Client: The target is a nuclear transport factor 2 family protein from Cyanophyceae: MVPKDMLEHTTVSIEGVDNATVIRYMDDMNANDFDALIELFAPDGAMHPPFQKPIVGKEAILQFLQEDCKNLKVVPESGVEEPAEEGFEQFRVKGKVYSPWLNAWVNVAWRFSLNLEGKISLVAIEVIASPKELLKFVS

The starting binder is a nanobody, numbered sequentially: EVQLVESGGGVVQPGGSLRLSCVASRITFGLNFTAWYRQTPGNQRDWLATIIGDDLTFYADSVKGRFTVSRDNAKNTVYLQMNSLRPEDTALYYCRDIFRNYWGQGTLVTVSS

The two are predicted to dock like this:
């Protein structure tokens, strides 16, 4: 049996996106290596989780990752590069996230905006579900 | 760690109104997928209302038209406005953060003459 920490050597594959920062974000999330993950962000970068206000700055993002993202599993599946402001790259990635709190997989999309140094300026996460699908979690 | 805290419960006559509040113990914790439940002794918790984000709301048939769930982003507070209260609304009322499955300790509402 492969030990849990050996899963950190697995690199995700995203159809249509081979950007190193995007791939490393997913790998670090799956490994729960939040110290490595936070280094992918620009100093003033932001994370916009679903149904929440944006979280701005590396210190705040790291706290959020440690408190709210432990044991999530992310399975990015496909993506595209999108038109972006001059000086940025933008990618939209679709896939699934396993939430241990919901004990369920949810469909999501990530939108990454990267600066010229390849650092994350913004990553926004959207849950792709109907309101009635979300209401199944309230019973 | 985060705790949810309900408040605003009390004793009210039939036909009266109460507004319950739900806050997180830490100001940075967002209440972005919140639901209200109530429980009477010996019974399961009944779902009443849900708010997702700022204004996407859903209600159980038993309270639709009488109860309104809302959110004040500036105060990071979710409210349950309860109007036209009836004796059968007597219960312990809980808020729950759905995304992280945190529950409050409850606030008691008693409707009696």
């Amino acid at each position: 049996m492969v030990p849990k920490d050996m899963l950190e050597h697995t690199t995700v594959s995203i159809e249509g996106v081979d950007n190193a920062t995007v791939i490393r974000y997913m790998d670090d999330m799956n490994a729960n290596d939040f110290d490595a993950l936070i280094e992918l962000f620009a100093p003033d970068g932001a994370m916009h989780p679903p149904f929440q206000k944006p979280i701005v700055g590396k210190e705040a993002i790291l706290q959020f990752l440690q408190e709210d993202c432990k044991n999530l599993k992310v399975v990015p599946e496909s993506g595209v590069e999108e038109p972006a402001e001059e000086g940025f790259e933008q990618f939209r990635v679709k896939g699934k996230v396993y939430s241990p709190w919901l004990n369920a997989w949810v469909n999501v999309a990530w939108r990454f905006s990267l600066n010229l140094e390849g650092k994350i300026s913004l990553v926004a996460i959207e849950v792709i579900a109907s309101p009635k699908e979300l209401l199944k979690f309230v019973s | 760690e985060v705790q949810l805290v309900e408040s605003g419960g009390g004793v009210v006559q039939p036909g009266g109104s109460l507004r319950l509040s739900c806050v997180a113990s830490r100001i940075t914790f967002g209440l972005n997928f919140t639901a209200w439940y109530r429980q009477t002794p010996g019974n399961q918790r009944d779902w009443l209302a849900t708010i997702i984000g700022d204004d996407l709301t859903f209600y159980a048939d038993s309270v639709k038209g009488r109860f309104t769930v809302s959110r004040d982003n500036a105060k990071n507070t979710v409210y349950l406005q309860m109007n036209s209260l009836r004796p059968e609304d007597t219960a312990l009322y809980y808020c729950r953060d759905i995304f992280r499955n945190y529950w409050g300790q409850g606030t008691l509402v008693t409707v009696s003459s």

Consultant: Every structure and binding outcome here is computed rather than measured.

Client: If F99W goes into the binder, is the complex more or less stable?

Consultant: More stable, by prediction. In CDR3, Phe99 only grazes the target, whereas Trp99 packs against the target's Pro50, Phe51, Leu102, Val106 and Val127. The larger ring probably fills this hydrophobic patch better. This design becomes the parent.

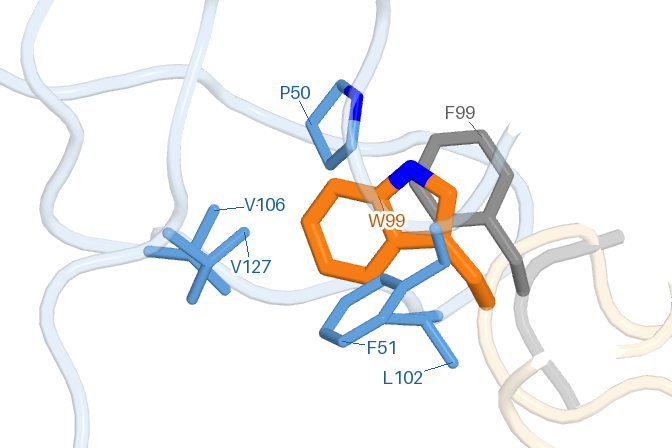
F99W, with the old side chain gray, the new one orange, and target Pro50, Phe51, Leu102, Val106 and Val127 blue. Only one of the repeated predictions is pictured each time, with dashes for its possible hydrogen bonds; only those that persist from model to model count as bonds in the text.

Client: What happens to binding with F29N and W99N?

Consultant: It probably deteriorates, so the parent stays. In CDR1, Asn29 hydrogen-bonds to target Gln52 and meets Ile55 and Phe64, but the small, polar Asn99 abandons the hydrophobic patch. That loss may outweigh the new contacts, though neither edit is isolated.

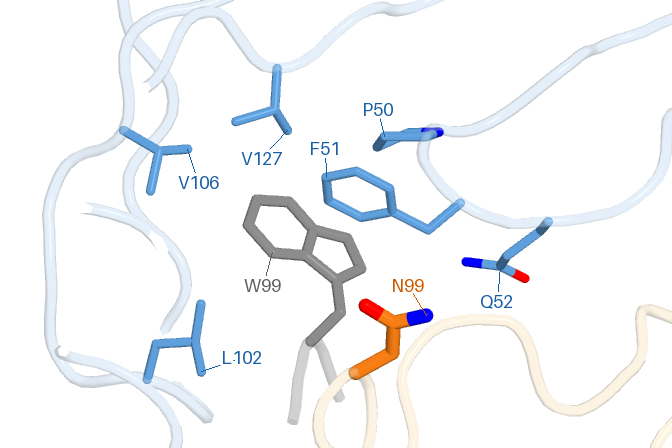
W99N with target Pro50, Phe51 and Leu102.

Client: Are F58H and W99M expected to increase affinity?

Consultant: No, a decrease is expected. In CDR2, His58 keeps target Leu135 but loses Pro131. Met99, although hydrophobic, holds only Phe51 and Leu102 of the patch. Thinner packing at either site could be responsible.

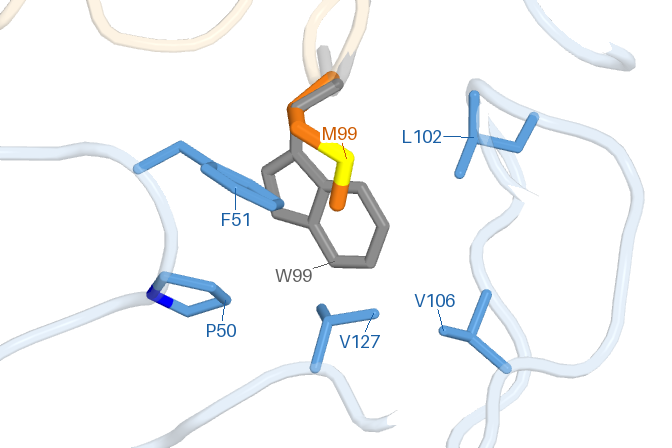
W99M with target Phe51, Leu102 and Val127.

Client: Are G30N and F58Q gain-of-affinity edits?

Consultant: No, predicted affinity drops sharply. Asn30 rests against target Gln52 and Lys53 but loses the glycine's backbone hydrogen bond to Gln52. Gln58 gives up target Pro131, and the binder's framework Tyr37 lets go of Val138. The blame can't be divided between the edits.

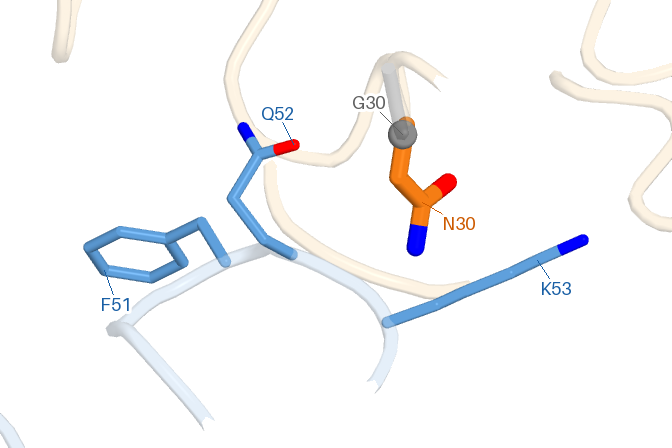
G30N with target Gln52 and Lys53.

Client: How does predicted affinity change with F33Y and R100G?

Consultant: It falls steeply, and no reliable binding arrangement emerges. In the parent, Phe33 packs against target Phe51 and Leu134, and Arg100 forms a salt bridge with target Asp68. A hydroxyl may suit that nonpolar site poorly, and glycine cannot make the bridge.

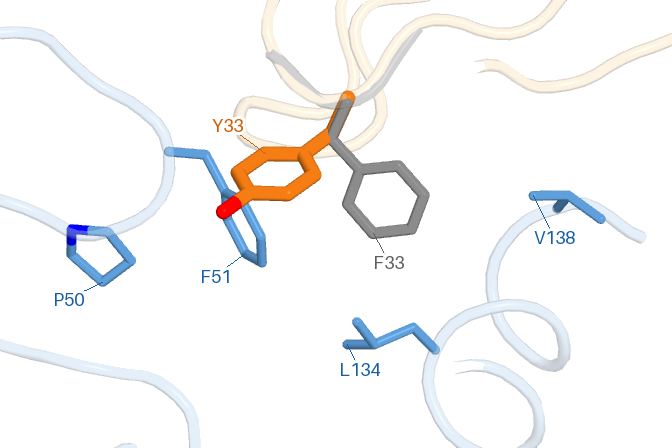
F33Y, laid onto the parent's pose, with target Phe51, Leu134 and Val138.

Client: With N32P and I98V, is the complex more or less stable?

Consultant: The prediction is more stable. Pro32 gives up asparagine's hydrogen bond to the target's Phe51 backbone and packs against Phe51 and Gln52. Val98 keeps isoleucine's contacts with target Phe137 and Val138, while binder Phe29 moves onto Ile55, Gln63 and Phe64. Proline may set CDR1 in a useful shape, but the credit belongs to the pair, and both carry forward.

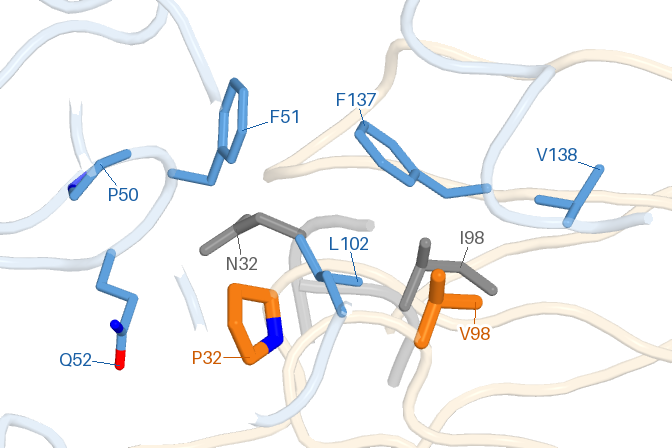
N32P and I98V with target Phe51, Gln52, Phe137 and Val138.

Client: What does R100W do to binding?

Consultant: Binding probably weakens. Trp100 packs against target Pro49, Phe64 and Asp68 and hydrogen-bonds to Pro50's backbone, but the salt bridge is gone. The binder also shifts, and its Phe29 leaves its new site. The added packing apparently can't cover those losses.

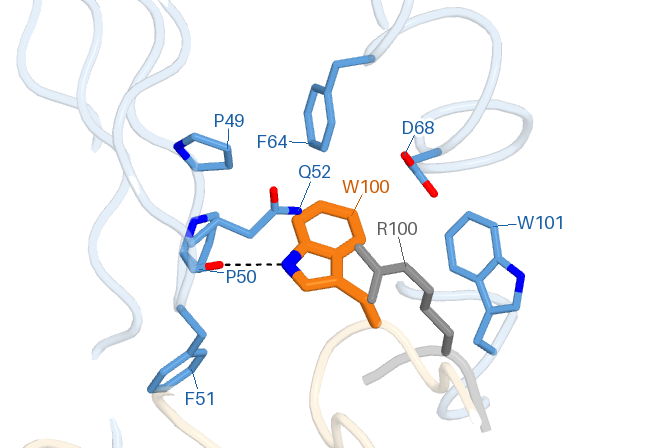
R100W with target Pro49, Pro50, Phe64 and Asp68.

Client: Is G53R expected to raise affinity?

Consultant: No, it is expected to lower it. Arg53 in CDR2 packs against target Phe51, which glycine hardly reaches. Elsewhere, some polar contacts form while binder Phe29, Pro32 and Phe33 each lose a partner. A large side chain here may disturb the neighboring loop's fit.

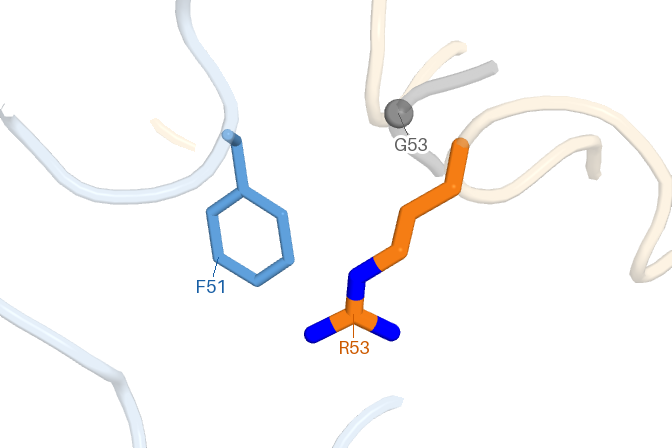
G53R with target Phe51.

Client: Do F33L and R96V bring a gain in affinity?

Consultant: No, a reduction is predicted. Phe33 lies against target Leu134, Phe137 and Val138, while Leu33 only skims the surface. Val96 cannot replace arginine's hydrogen bond to the target's Phe137 backbone, and binder Tyr37 and Trp47 lose Val138. Either edit could loosen the hold on this helix.

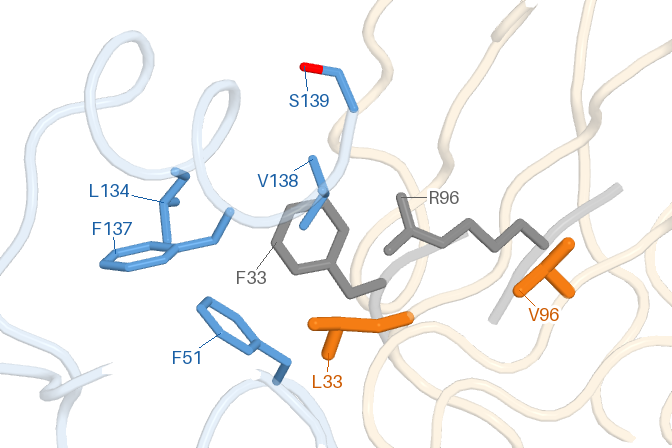
F33L and R96V with target Leu134, Phe137 and Val138.

Client: Describe the change in predicted affinity from T50W.

Consultant: It holds about steady, so the parent stays. Thr50 in CDR2 makes little contact, whereas Trp50 covers target Leu134, Leu135, Phe137 and Val138. However, binder Phe33 loses Phe137 and Val138, and Ile52 loses Leu134. The ring seems mostly to take over its neighbors' work.

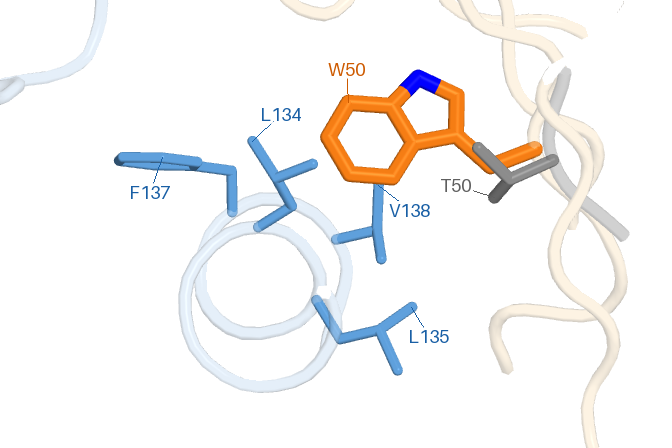
T50W with target Leu134, Leu135, Phe137 and Val138.

Client: Would T50K make the complex more or less stable?

Consultant: Far less stable in the prediction, with no trustworthy placement of the binder. Thr50 sits beside target Leu135 and Val138. Since tryptophan is tolerated, the likely trouble is burying a charge against that nonpolar surface, rather than size.

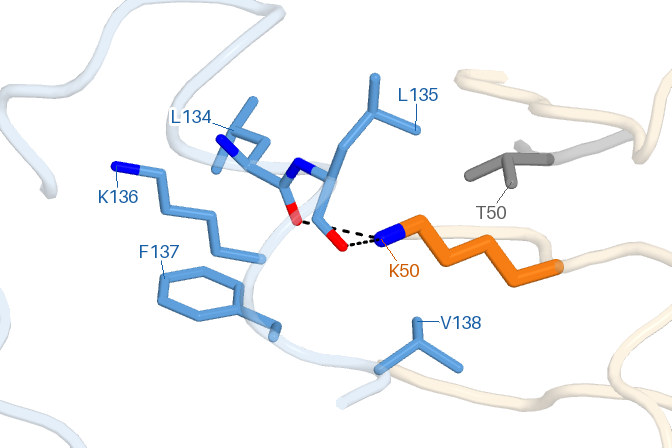
T50K with target Leu135, Lys136 and Val138.

Client: What happens to binding with F33W?

Consultant: It probably improves, and this becomes the parent. Trp33 meets the same target residues as phenylalanine: Leu134, Phe137 and Val138. Binder Trp99 even loses Val127, so the contacts alone don't explain the gain. The broader ring may cover the helix more fully.

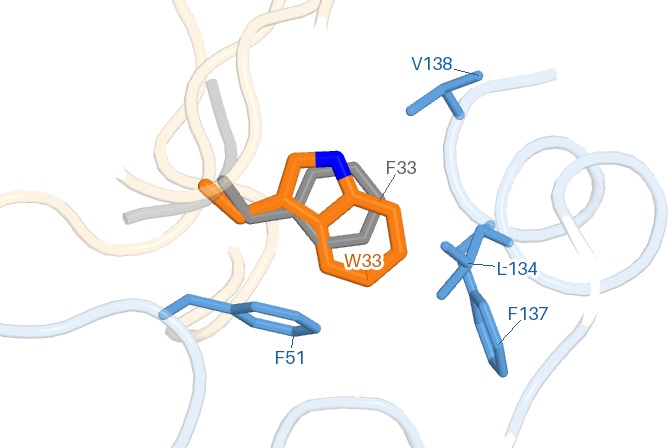
F33W with target Leu134, Phe137 and Val138.

Client: Should we expect higher affinity from W33M and N101H?

Consultant: No, expect lower. Met33 only brushes the three helix residues that tryptophan packs against. Binder residue 101 scarcely reaches target Trp101 as either asparagine or histidine. The lost ring is the likelier cause, though it isn't tested alone.

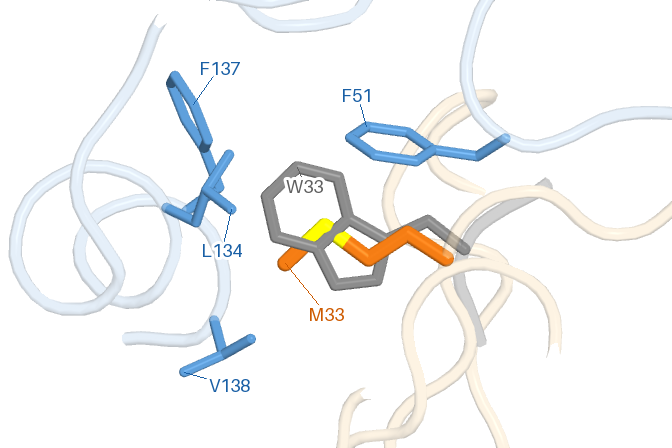
W33M with target Leu134, Phe137 and Val138.

Client: Are G53F and L56W affinity-gaining edits?

Consultant: No, they reduce predicted affinity. Both enlarge marginal CDR2 contacts: Phe53 meets target Phe51, Gln52 and Lys53, and Trp56 meets Leu134. But binder Ile52 loses Leu134. As with Arg53, added bulk may disturb existing packing.

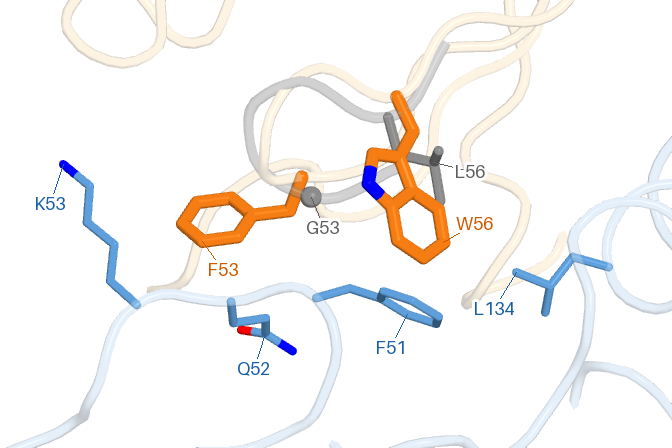
G53F and L56W with target Phe51, Gln52, Lys53 and Leu134.

Client: How does predicted affinity respond to W99R?

Consultant: It falls a long way. Arg99 leaves target Phe51 and Leu102 for a salt bridge with Asp68 and hydrogen bonds to Gln52 and Trp101. Binder Trp33 loses Leu134, and Tyr37 loses Val138. Polar contacts appear to be a poor substitute for this hydrophobic anchor.

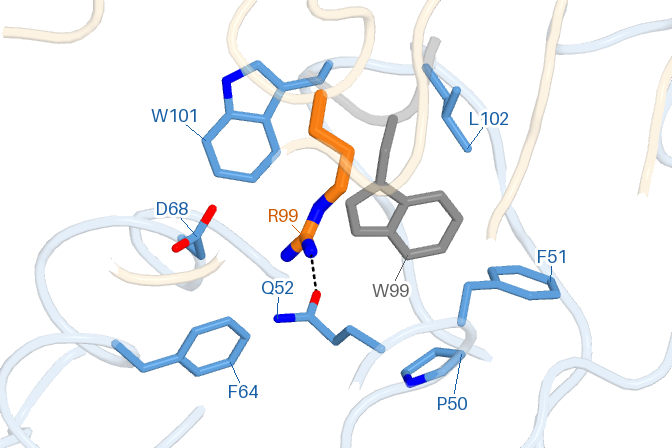
W99R with target Phe51, Gln52, Asp68 and Leu102.

Client: With V98F, is the complex more or less stable?

Consultant: Much less stable, as modeled. Val98 packs against target Phe137 and Val138, but Phe98 keeps only Val138. Binder Trp33 also loses Phe137, and Tyr37 loses Val138. The ring is probably too large for a space that accepts valine or isoleucine.

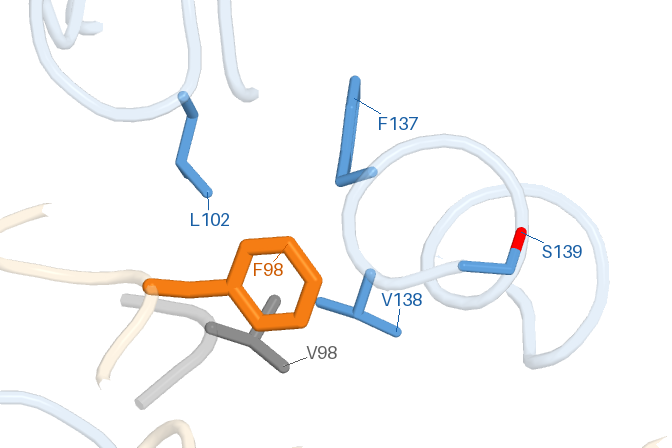
V98F with target Phe137 and Val138.

Client: What becomes of binding with F29W and V98M?

Consultant: It probably deteriorates badly. Trp29 finds no lasting contact, giving up target Ile55, Gln63 and Phe64, and binder Thr28 loses its hydrogen bond to Gln63. Met98, like Phe98, loses target Phe137. Both sites may be sensitive to shape, but their effects can't be separated.

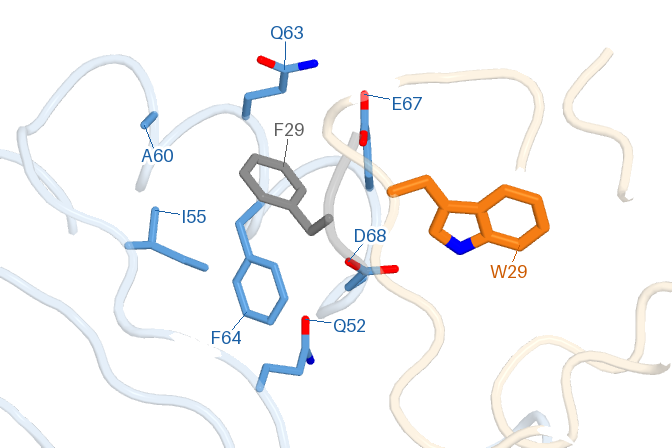
F29W with target Ile55, Gln63 and Phe64.

Client: Which design is best overall?

Consultant: The one carrying N32P, F33W, I98V and F99W: EVQLVESGGGVVQPGGSLRLSCVASRITFGLPWTAWYRQTPGNQRDWLATIIGDDLTFYADSVKGRFTVSRDNAKNTVYLQMNSLRPEDTALYYCRDVWRNYWGQGTLVTVSS

It is predicted to bind far better than the start, with a confidently modeled interface.

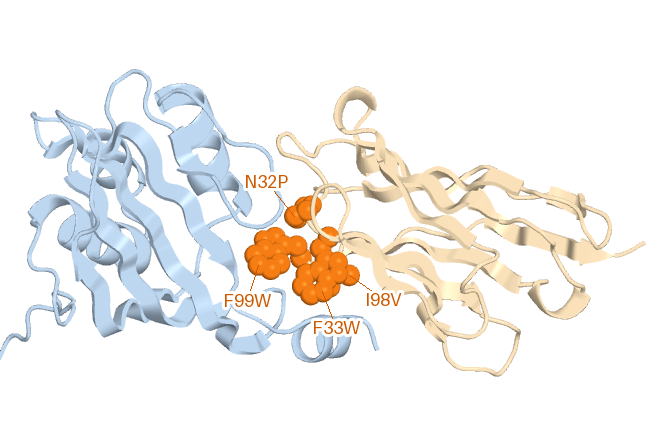
The final complex, with the target pale blue, the binder pale orange and the changed side chains as orange spheres.

Client: What does this target want from a binder?

Consultant: The predictions favor closely fitted hydrophobic packing, with the clearest support for two tryptophans: binder Trp99 against target Phe51 and Leu102, and Trp33 against Leu134, Phe137 and Val138. Beside them, they favor a compact, branched side chain at 98, with valine and Pro32 supported as a pair. The best design also keeps Phe29 against target Ile55, Gln63 and Phe64, and Ile52, Phe58 and Trp47 along the helix carrying Leu134 and Leu135.

Its polar contacts come from binder Arg100, bridging to target Asp68; Thr28, bonding to Gln63 and Glu67; and Tyr37 and Arg96, bonding to the backbone of Val138 and Phe137.

The predictions argue against lysine at binder position 50, smaller or charged residues at 99, bulk at 53 or 98, and replacing Arg100. They also caution against dropping the rings at 33 and 58, though those edits never come alone. Extra contacts appear to help little when they displace ones that already fit.